# Tuning a nanobody against a Fipvunavirus DUF1573 protein

The target is a DUF1573 domain-containing protein from Fipvunavirus.

Target sequence: MENWINKVLKVGNIRQNKILPLSFVATPYIKEITLIVPGCGCTTCEYDDKKRMLNVVFKTGNIPNHIIGNQEFSKIITVVYKDGSQDELFINGIKLRE

Starting nanobody, numbered sequentially along the chain: QVQLVETGGGLVQPGGSLKLSCAASGSTSNIIVMGWYRQAPGKQRELVATMSYNGQTASEDSVKGRFTISRDNAKNTVYLQMNSLKPEDTAVYYCNALSGYRRSASYWGQGTQVTVSS

Predicted starting complex, target first:
């Protein structure tokens, strides 16, 4: 039984220094969530139990100066369940310098 | 690649206290959550308490107010302070660590017995 409808959000080309509201949709079979652990400070998360949605605010931030051109990214949110199992959810895209 | 070593289990009377320790070694840089589960004979393994790298905690309702999870980041060690112990707390307590950041894996210790009996 799957916990999430989709584990990967492909957001396409997004300019640096933008703020994106995003959501992951859980199935009716979602296990009890104990922790939601973002992989960086660029994402903040709130699970809406009634709607079965993980609401995410994603800040794209700067492209580091040592990177030439645009930057491909994959940001990870780890969902930990009461039984000790986990899922990784992904926000994938290309951060545009300009 | 991660080894977990639990210490601090034993026999204690009802109302007593124990402190469990779990030290992680090996490839510890990607550990995002550490915590404790327990399993009594004939029962499923159940959550006791967990803590994420950024300080979030979760614990089972039956232990809230009695058990406290804490950590020493320099030693990659988590502790479980168990107070006001009851016979129903008798179980094998397992340390758990979760790695993430595209290298997700779950690691379990061998367990330490906690027995609460008169």
């Amino acid at each position: 039984m799957e916990n999430w409808i989709n584990k990967v959000l492909k957001v396409g080309n997004i300019r640096q220094n933008k703020i994106l509201p995003l959501s992951f949709v859980a199935t009716p079979y979602i296990k009890e969530i104990t922790l939601i652990v973002p992989g960086c400070g660029c994402t903040t998360c709130e699970y809406d139990d009634k709607k079965r949605m993980l609401n995410v605010v994603f800040k794209t931030g700067n492209i580091p100066n040592h990177i030439i051109g645009n930057q491909e990214f994959s940001k990870i949110i780890t969902v930990v369940y009461k039984d000790g199992s986990q899922d990784e959810l992904f926000i994938n895209g290309i951060k545009l310098r300009e | 690649q991660v080894q977990l070593v639990e210490t601090g289990g034993g026999l204690v009377q009802p109302g007593g206290s124990l402190k469990l320790s779990c030290a992680a070694s090996g490839s510890t840089s990607n550990i995002i959550v550490m915590g404790w589960y327990r399993q009594a004979p004939g029962k499923q393994r159940e959550l006791v308490a967990t803590m994420s790298y950024n300080g979030q905690t979760a614990s089972e309702d039956s232990v809230k107010g009695r058990f406290t999870i804490s950590r020493d980041n320099a030693k990659n060690t988590v502790y479980l302070q168990m107070n006001s112990l009851k016979p129903e707390d008798t179980a094998v307590y397992y340390c758990n660590a979760l790695s993430g950041y595209r290298r997700s894996a779950s690691y379990w210790g061998q367990g330490t017995q906690v027995t609460v009996s008169s």

All structures and binding outcomes here are computed predictions, not laboratory measurements.

## Mutant 1

Q: Up, down or flat: where does predicted binding go when the binder changes Val33 to Trp, Thr50 to Tyr and Tyr53 to Ile?

A: Far down, with no reliable complex. Originally, Val33 packs against target Leu35 and Thr50 grazes it, while Tyr53 rests on target Val37 and hydrogen-bonds to the backbone of target Pro38. The added aromatic rings may crowd the space around Leu35, though no substitution is isolated.

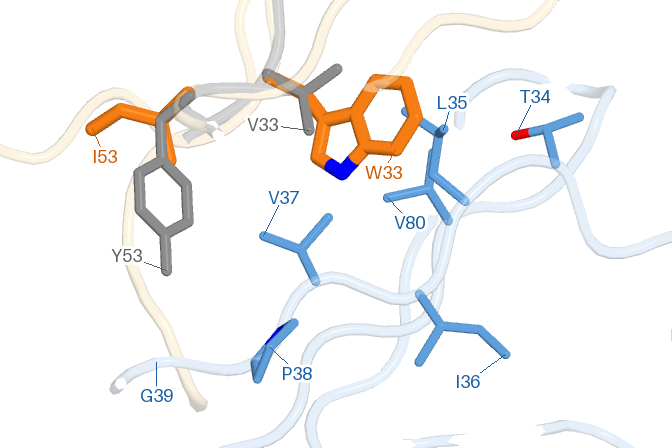
Val33 to Trp and Tyr53 to Ile, laid onto the earlier pose near target Leu35, Val37 and Pro38, with old side chains gray, new ones orange and target residues blue. Dashes in these pictures mark polar contacts in a single prediction; some don't hold up in repeat predictions, and the text doesn't count them.

## Mutant 2

Q: Would Ser106 to Val, in CDR3, make the modelled binder better or worse?

A: Worse. Serine and valine both only brush target Gly84 and Gln86, so the contacts do not explain the drop.

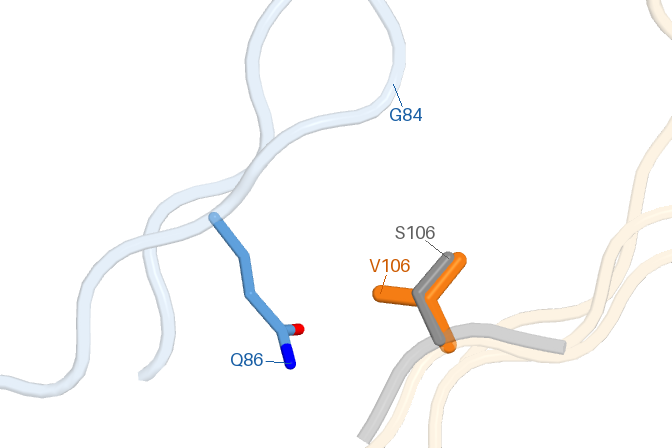
Ser106 to Val beside target Gly84 and Gln86.

## Mutant 3

Q: Weaker or stronger: predicted binding with Asn96 to Ser, Leu98 to Ile and Ser106 to Lys?

A: Much weaker, with no dependable pose. Of these CDR3 residues, Leu98 is the most engaged, packing against target Val80 and Gln86, while the others skim target Gly84. Isoleucine's branching or lysine's length might fit poorly here.

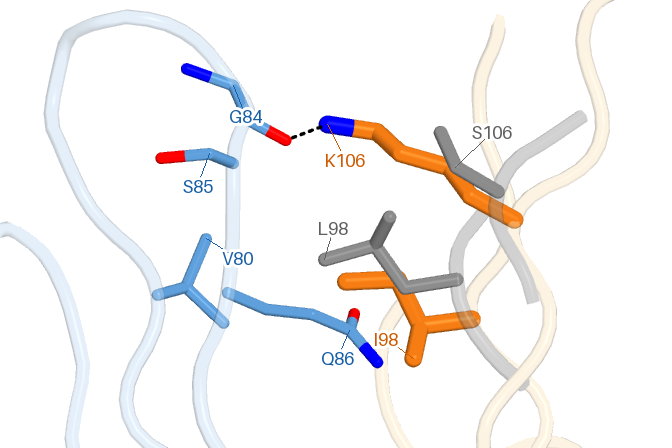
Leu98 to Ile and Ser106 to Lys near target Val80, Gly84 and Gln86.

## Mutant 4

Q: With Tyr53 to Phe and Ser104 to Asp, is the mutant expected to bind less or more avidly than the running best?

A: Far less avidly, and its position becomes uncertain. Phenylalanine lacks the hydroxyl of Tyr53, which hydrogen-bonds to target Pro38. Ser104 sits against target Glu88, so an aspartate there could bring charge repulsion.

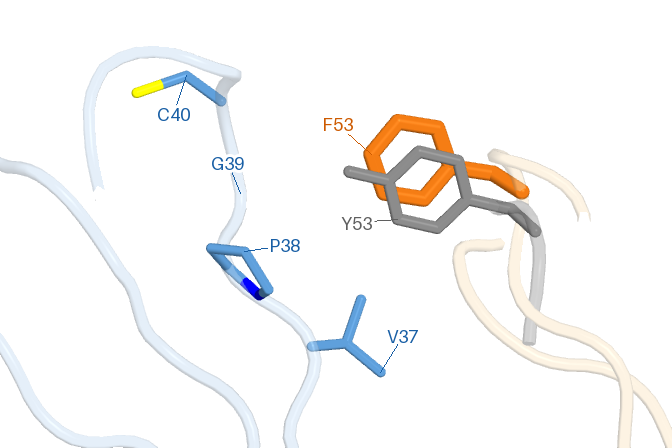
Tyr53 to Phe near target Val37 and Pro38.

## Mutant 5

Q: How is predicted binding affected by Ser52 to Asp, Asn96 to Lys and Ser104 to Arg?

A: Very negatively, leaving no credible complex. Charges replace neutral residues beside target Val37, Gly84 and Glu88, respectively. Arginine might complement Glu88, but burying aspartate against a hydrophobic valine could be costly.

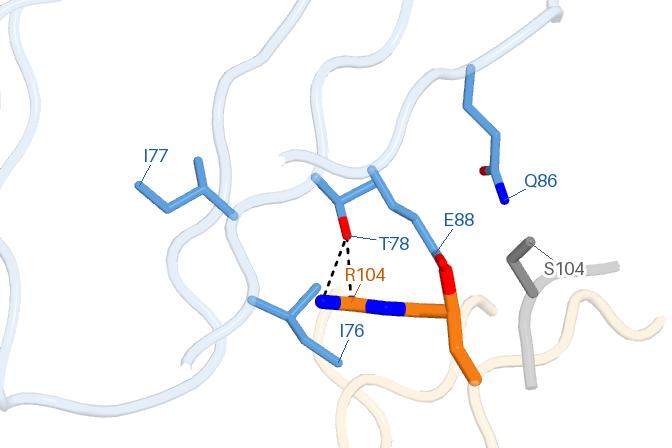
Ser104 to Arg near target Thr78, Gln86 and Glu88.

## Mutant 6

Q: Do Gly100 to Ala and Tyr101 to Arg compromise predicted binding relative to the running best?

A: Yes, they do. Both original CDR3 residues lightly touch target Glu88, and neither replacement does. Ala100 grazes target Thr78 instead, while Arg101 keeps only a faint contact with target Ile76. The added positive charge gains no salt bridge.

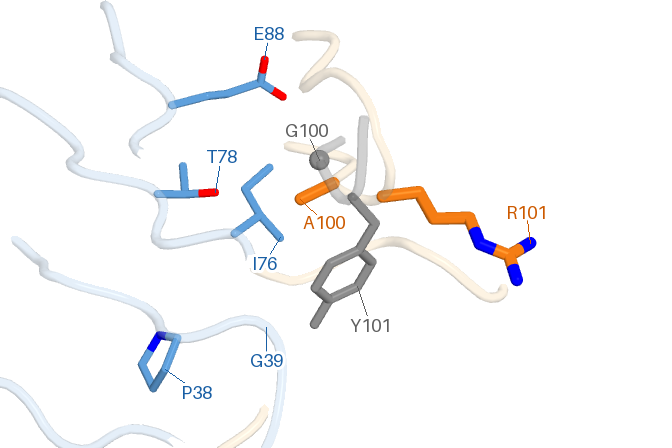
Gly100 to Ala and Tyr101 to Arg near target Ile76, Thr78 and Glu88.

## Mutant 7

Q: Do Asn54 to Tyr and Tyr101 to Asp send computed binding up, down or nowhere?

A: Sharply down, without a settled pose. Asn54 in CDR2 has no steady target contact to lose. Tyr101 lies near target Ile76 and Glu88, where aspartate would plausibly suit neither the hydrophobic neighbor nor the acidic one.

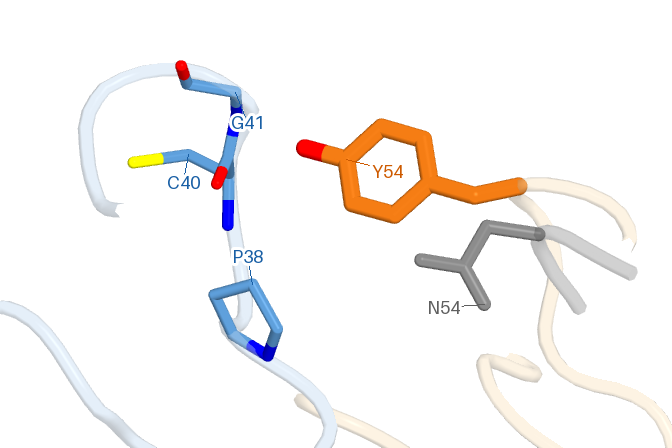
Asn54 to Tyr near target Pro38, Cys40 and Gly41.

## Mutant 8

Q: Would Leu98 to Ser and Ala105 to Pro be predicted to make the binder better or worse?

A: Much worse, with no trustworthy docking. Serine removes most of the hydrocarbon that Leu98 lays against target Val80 and Gln86. Proline constrains the backbone where Ala105 skims that same glutamine. Either could unsettle CDR3.

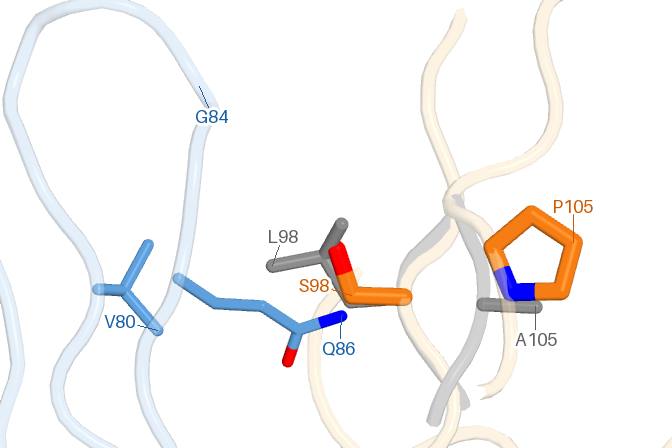
Leu98 to Ser and Ala105 to Pro, laid onto the earlier pose near target Val80 and Gln86.

## Mutant 9

Q: Weaker or stronger: modelled binding with Ser52 to Gly and Tyr101 to Met?

A: Far weaker, and no clear pose emerges. Glycine removes the side chain that meets target Val37 and may loosen CDR2. Methionine puts a flexible chain in place of the ring near target Ile76 and Glu88. Their effects cannot be separated.

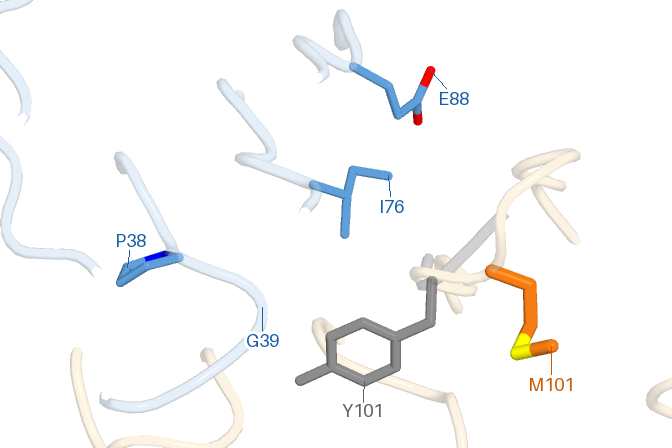
Tyr101 to Met near target Ile76 and Glu88.

## Mutant 10

Q: Do Tyr53 to Lys, Leu98 to Phe and Ser104 to Gly give less or more avid predicted binding?

A: Much less avid, with no reliable placement. The original residues pack against target Val37, Val80 and Glu88, respectively. Adding charge at the first site, bulk at the second and flexibility at the third may disturb both CDR2 and CDR3.

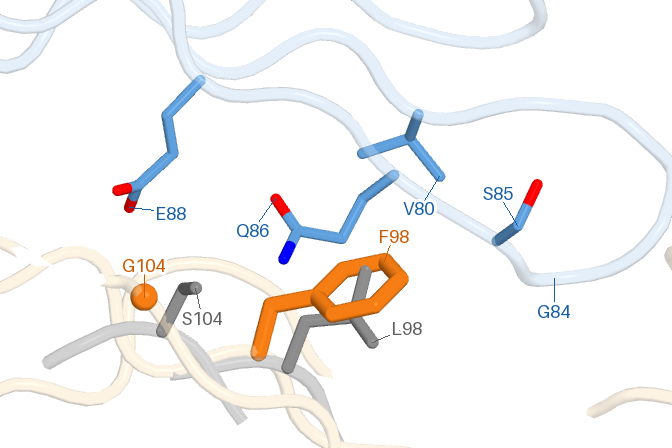
Leu98 to Phe and Ser104 to Gly near target Val80, Gln86 and Glu88.

## Mutant 11

Q: How does Ser106 to Phe affect computed binding?

A: Very negatively: this substitution alone leaves no convincing complex. Serine only brushes target Gly84 and Gln86, so the likelier problem is too little room for a ring.

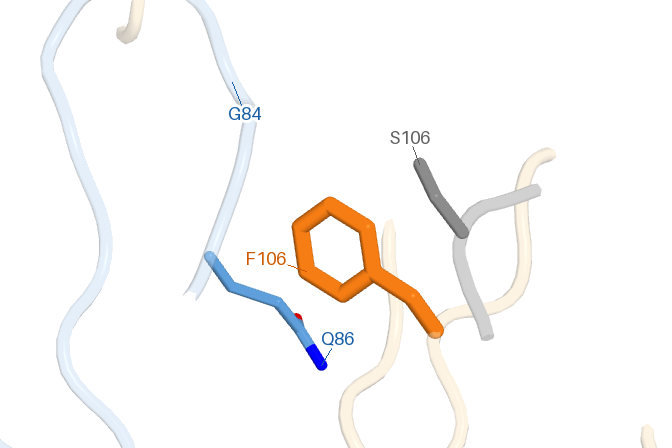
Ser106 to Phe beside target Gly84 and Gln86.

## Mutant 12

Q: Do Ile32 to Val, Thr57 to Phe and Leu98 to Pro compromise predicted binding?

A: No, they improve it, and this becomes the running best. Val32 in CDR1 preserves the packing on target Val37 and Thr78. Phe57, like the threonine, only grazes target Leu35. Pro98 gives up leucine's contact with target Val80 and lies along target Gly84, Ser85 and Gln86.

Elsewhere, binder Val33 now packs on target Val80, binder Tyr37 gains a hydrogen bond to the backbone of target Lys82, and binder Tyr101 settles against target Glu88. Binder Ser104 loses its packing on Glu88, and binder Ala58 loosens from target Thr34 and Leu35. A compact, rigid proline may help reseat the interface, but the credit belongs to the three substitutions together.

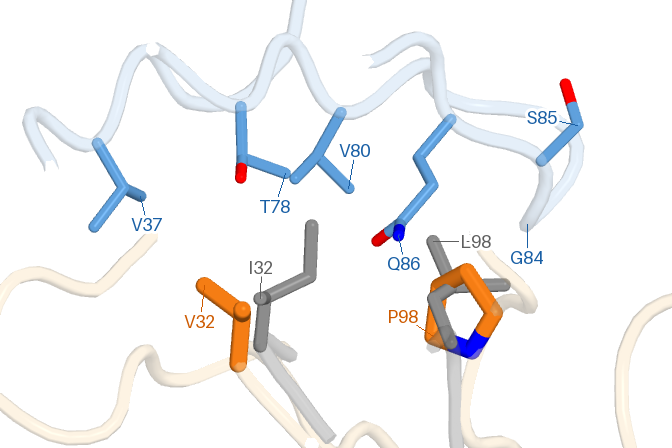
Leu98 to Pro and Ile32 to Val, with the old binder laid onto the new pose, near target Val37, Thr78 and Gly84 to Gln86.

## Mutant 13

Q: Up, down or flat: what does Tyr53 to Thr do to predicted binding?

A: Roughly flat, so the running best stands. Threonine loses both the packing on target Val37 and the hydrogen bond to target Pro38. Those contacts apparently contribute little in this design.

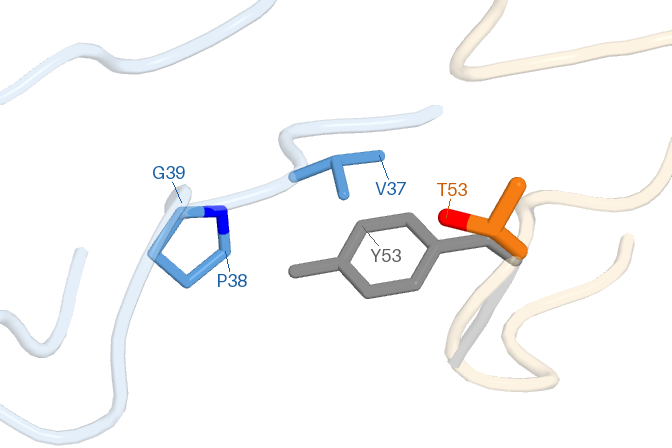
Tyr53 to Thr near target Val37 and Pro38.

## Mutant 14

Q: Would Phe57 to His, Asn96 to Gln and Gly100 to Asp make the modelled binder better or worse?

A: Far worse, with no dependable pose. The original residues lightly touch target Leu35, Gly84 and the Gln86 and Glu88 pair, respectively. Aspartate could repel Glu88, or the longer glutamine could crowd Gly84, but neither is tested alone.

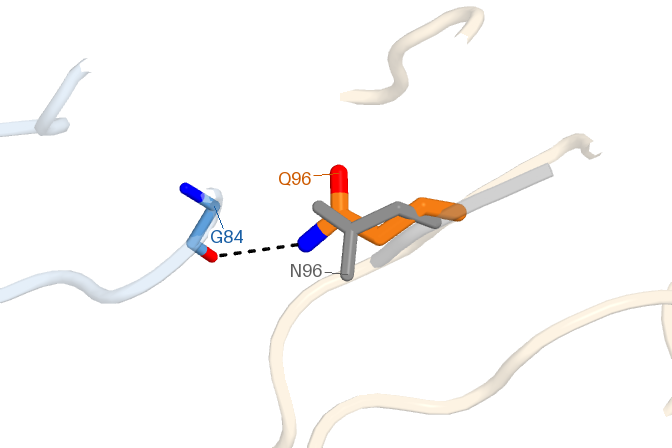
Asn96 to Gln beside target Gly84.

## Mutant 15

Q: Weaker or stronger: predicted binding with Tyr53 to Thr and Ser99 to Val?

A: Stronger, and both are carried forward. Thr53 again makes no steady contact, and Val99 skims target Gln86 as serine did. Binder Asn96 gains a hydrogen bond to the backbone of target Gly84, and binder Leu47 gains packing on target Thr34. Since Thr53 alone was neutral, Val99 probably drives the gain, perhaps because its branched side chain steadies CDR3.

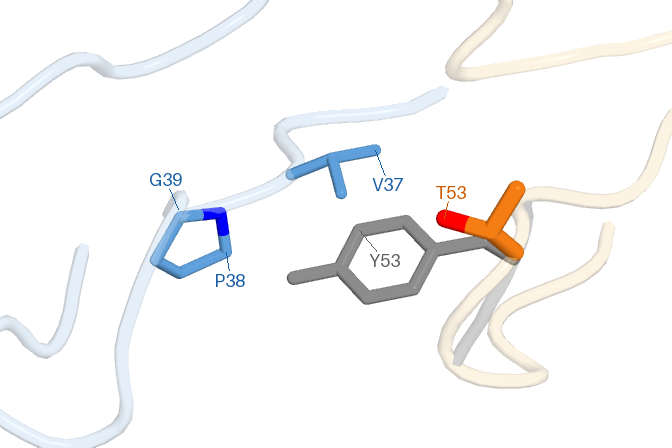
Tyr53 to Thr near target Val37, Pro38 and Gly39.

## Mutant 16

Q: With Ala58 to Thr and Asn96 to His, is binding expected to be less or more avid?

A: Far less avid. Thr58 packs more closely on target Thr34 and Leu35, and His96 keeps asparagine's hydrogen bond and packing with target Gly84. However, binder Tyr37 and Pro98 lose their packing on Gly84, and Pro98 also lets go of target Ser85. The larger side chains may wedge the surfaces apart.

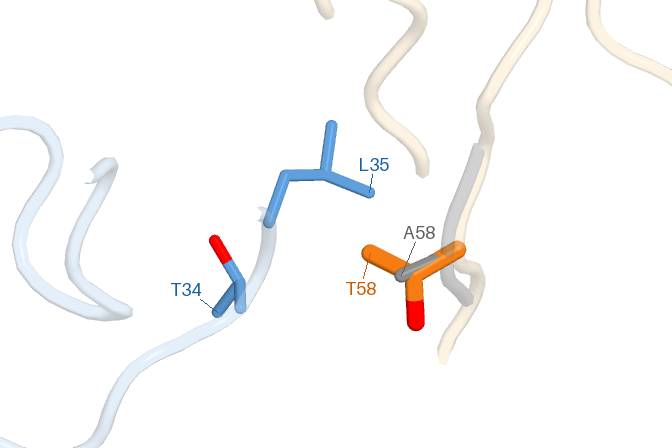
Ala58 to Thr beside target Thr34 and Leu35.

## Mutant 17

Q: How is modelled binding affected by Thr50 to Glu?

A: Very negatively, and no credible pose remains. In the running best, Thr50 packs against target Leu35. Glutamate is longer and charged, probably a poor match for a snug hydrophobic contact.

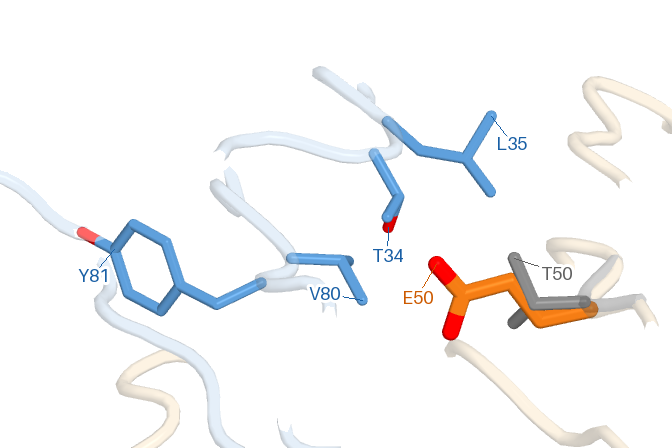
Thr50 to Glu, laid onto the earlier pose near target Leu35 and Val80.

## Mutant 18

Q: Does Ser106 to Val compromise predicted binding relative to the current running best?

A: No, it is an improvement and is kept. Valine trades serine's hydrogen bond to the backbone of target Gly84 for packing on target Ser85, while binder Leu47 loses its packing on target Thr34. The same substitution fared worse in mutant 2, so the intervening changes presumably bring Ser85 within valine's reach.

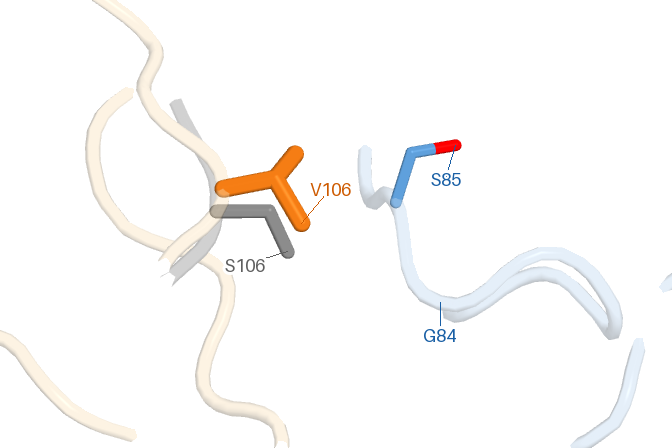
Ser106 to Val beside target Gly84 and Ser85.

## Mutant 19

Q: Up, down or flat: where do Val32 to Ile, Val99 to Gly and Val106 to Ser take predicted binding?

A: Far down. Ile32 holds target Val37 but loses target Thr78, Ser106 gives up target Ser85, and binder Tyr101 slips off target Phe90. Gly99 gains a backbone hydrogen bond to target Gln86, and Ser106 regains its bond to target Gly84. These apparently cannot offset the lost packing and a possibly floppier CDR3.

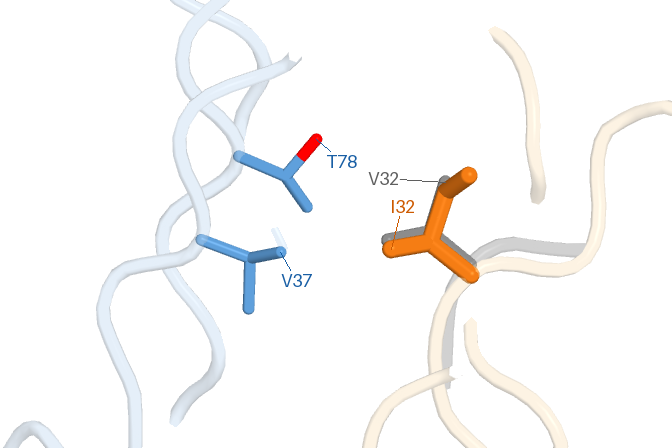
Val32 to Ile beside target Val37 and Thr78.

## What this target wants

The best design is mutant 18, predicted to bind far better than the start and in a well-defined pose. It carries Ile32 to Val, Tyr53 to Thr, Thr57 to Phe, Leu98 to Pro, Ser99 to Val and Ser106 to Val.

Final sequence: QVQLVETGGGLVQPGGSLKLSCAASGSTSNIVVMGWYRQAPGKQRELVATMSTNGQFASEDSVKGRFTISRDNAKNTVYLQMNSLKPEDTAVYYCNAPVGYRRSAVYWGQGTQVTVSS

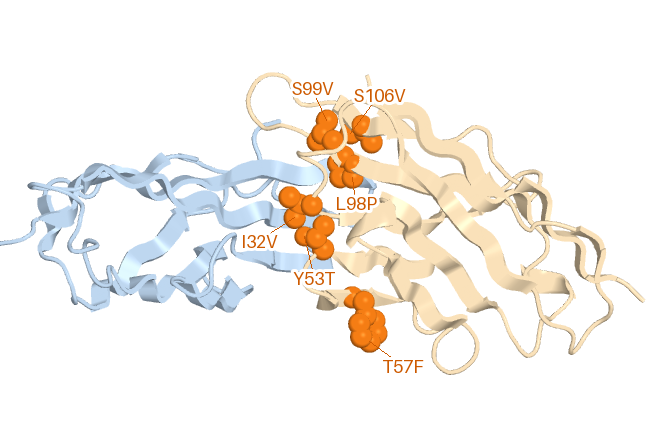
The final complex, with the target pale blue, the binder pale orange and side chains that differ from the start as orange spheres.

The predictions favor compact, uncharged side chains over the target's strands. Binder Val32, Val33, Thr50 and Ser52 cover target Leu35, Val37, Thr78 and Val80, while binder Gln56 hydrogen-bonds to the backbone of target Ile36.

Around the target's Lys82 to Gly84 turn, they favor well-placed polar groups. Binder Tyr37 and Asn96 hydrogen-bond to the backbone, and binder Glu60 forms a salt bridge with Lys82, which binder Leu47 also packs against. Both Tyr37 and Glu60 went unvaried, so their importance is inferred from contacts.

In CDR3, the favored combination is Pro98 along target Gly84 to Gln86, Val99 beside it, Tyr101 against target Glu88 and Phe90, and Val106 on target Ser85 once the loop allows it. Binder position 53 can do without its ring.

The clearest things to avoid, according to the predictions, are glutamate at binder position 50 and phenylalanine at 106. Acids near target Glu88 and larger residues at binder position 96 also look risky, although they were tried only alongside other substitutions.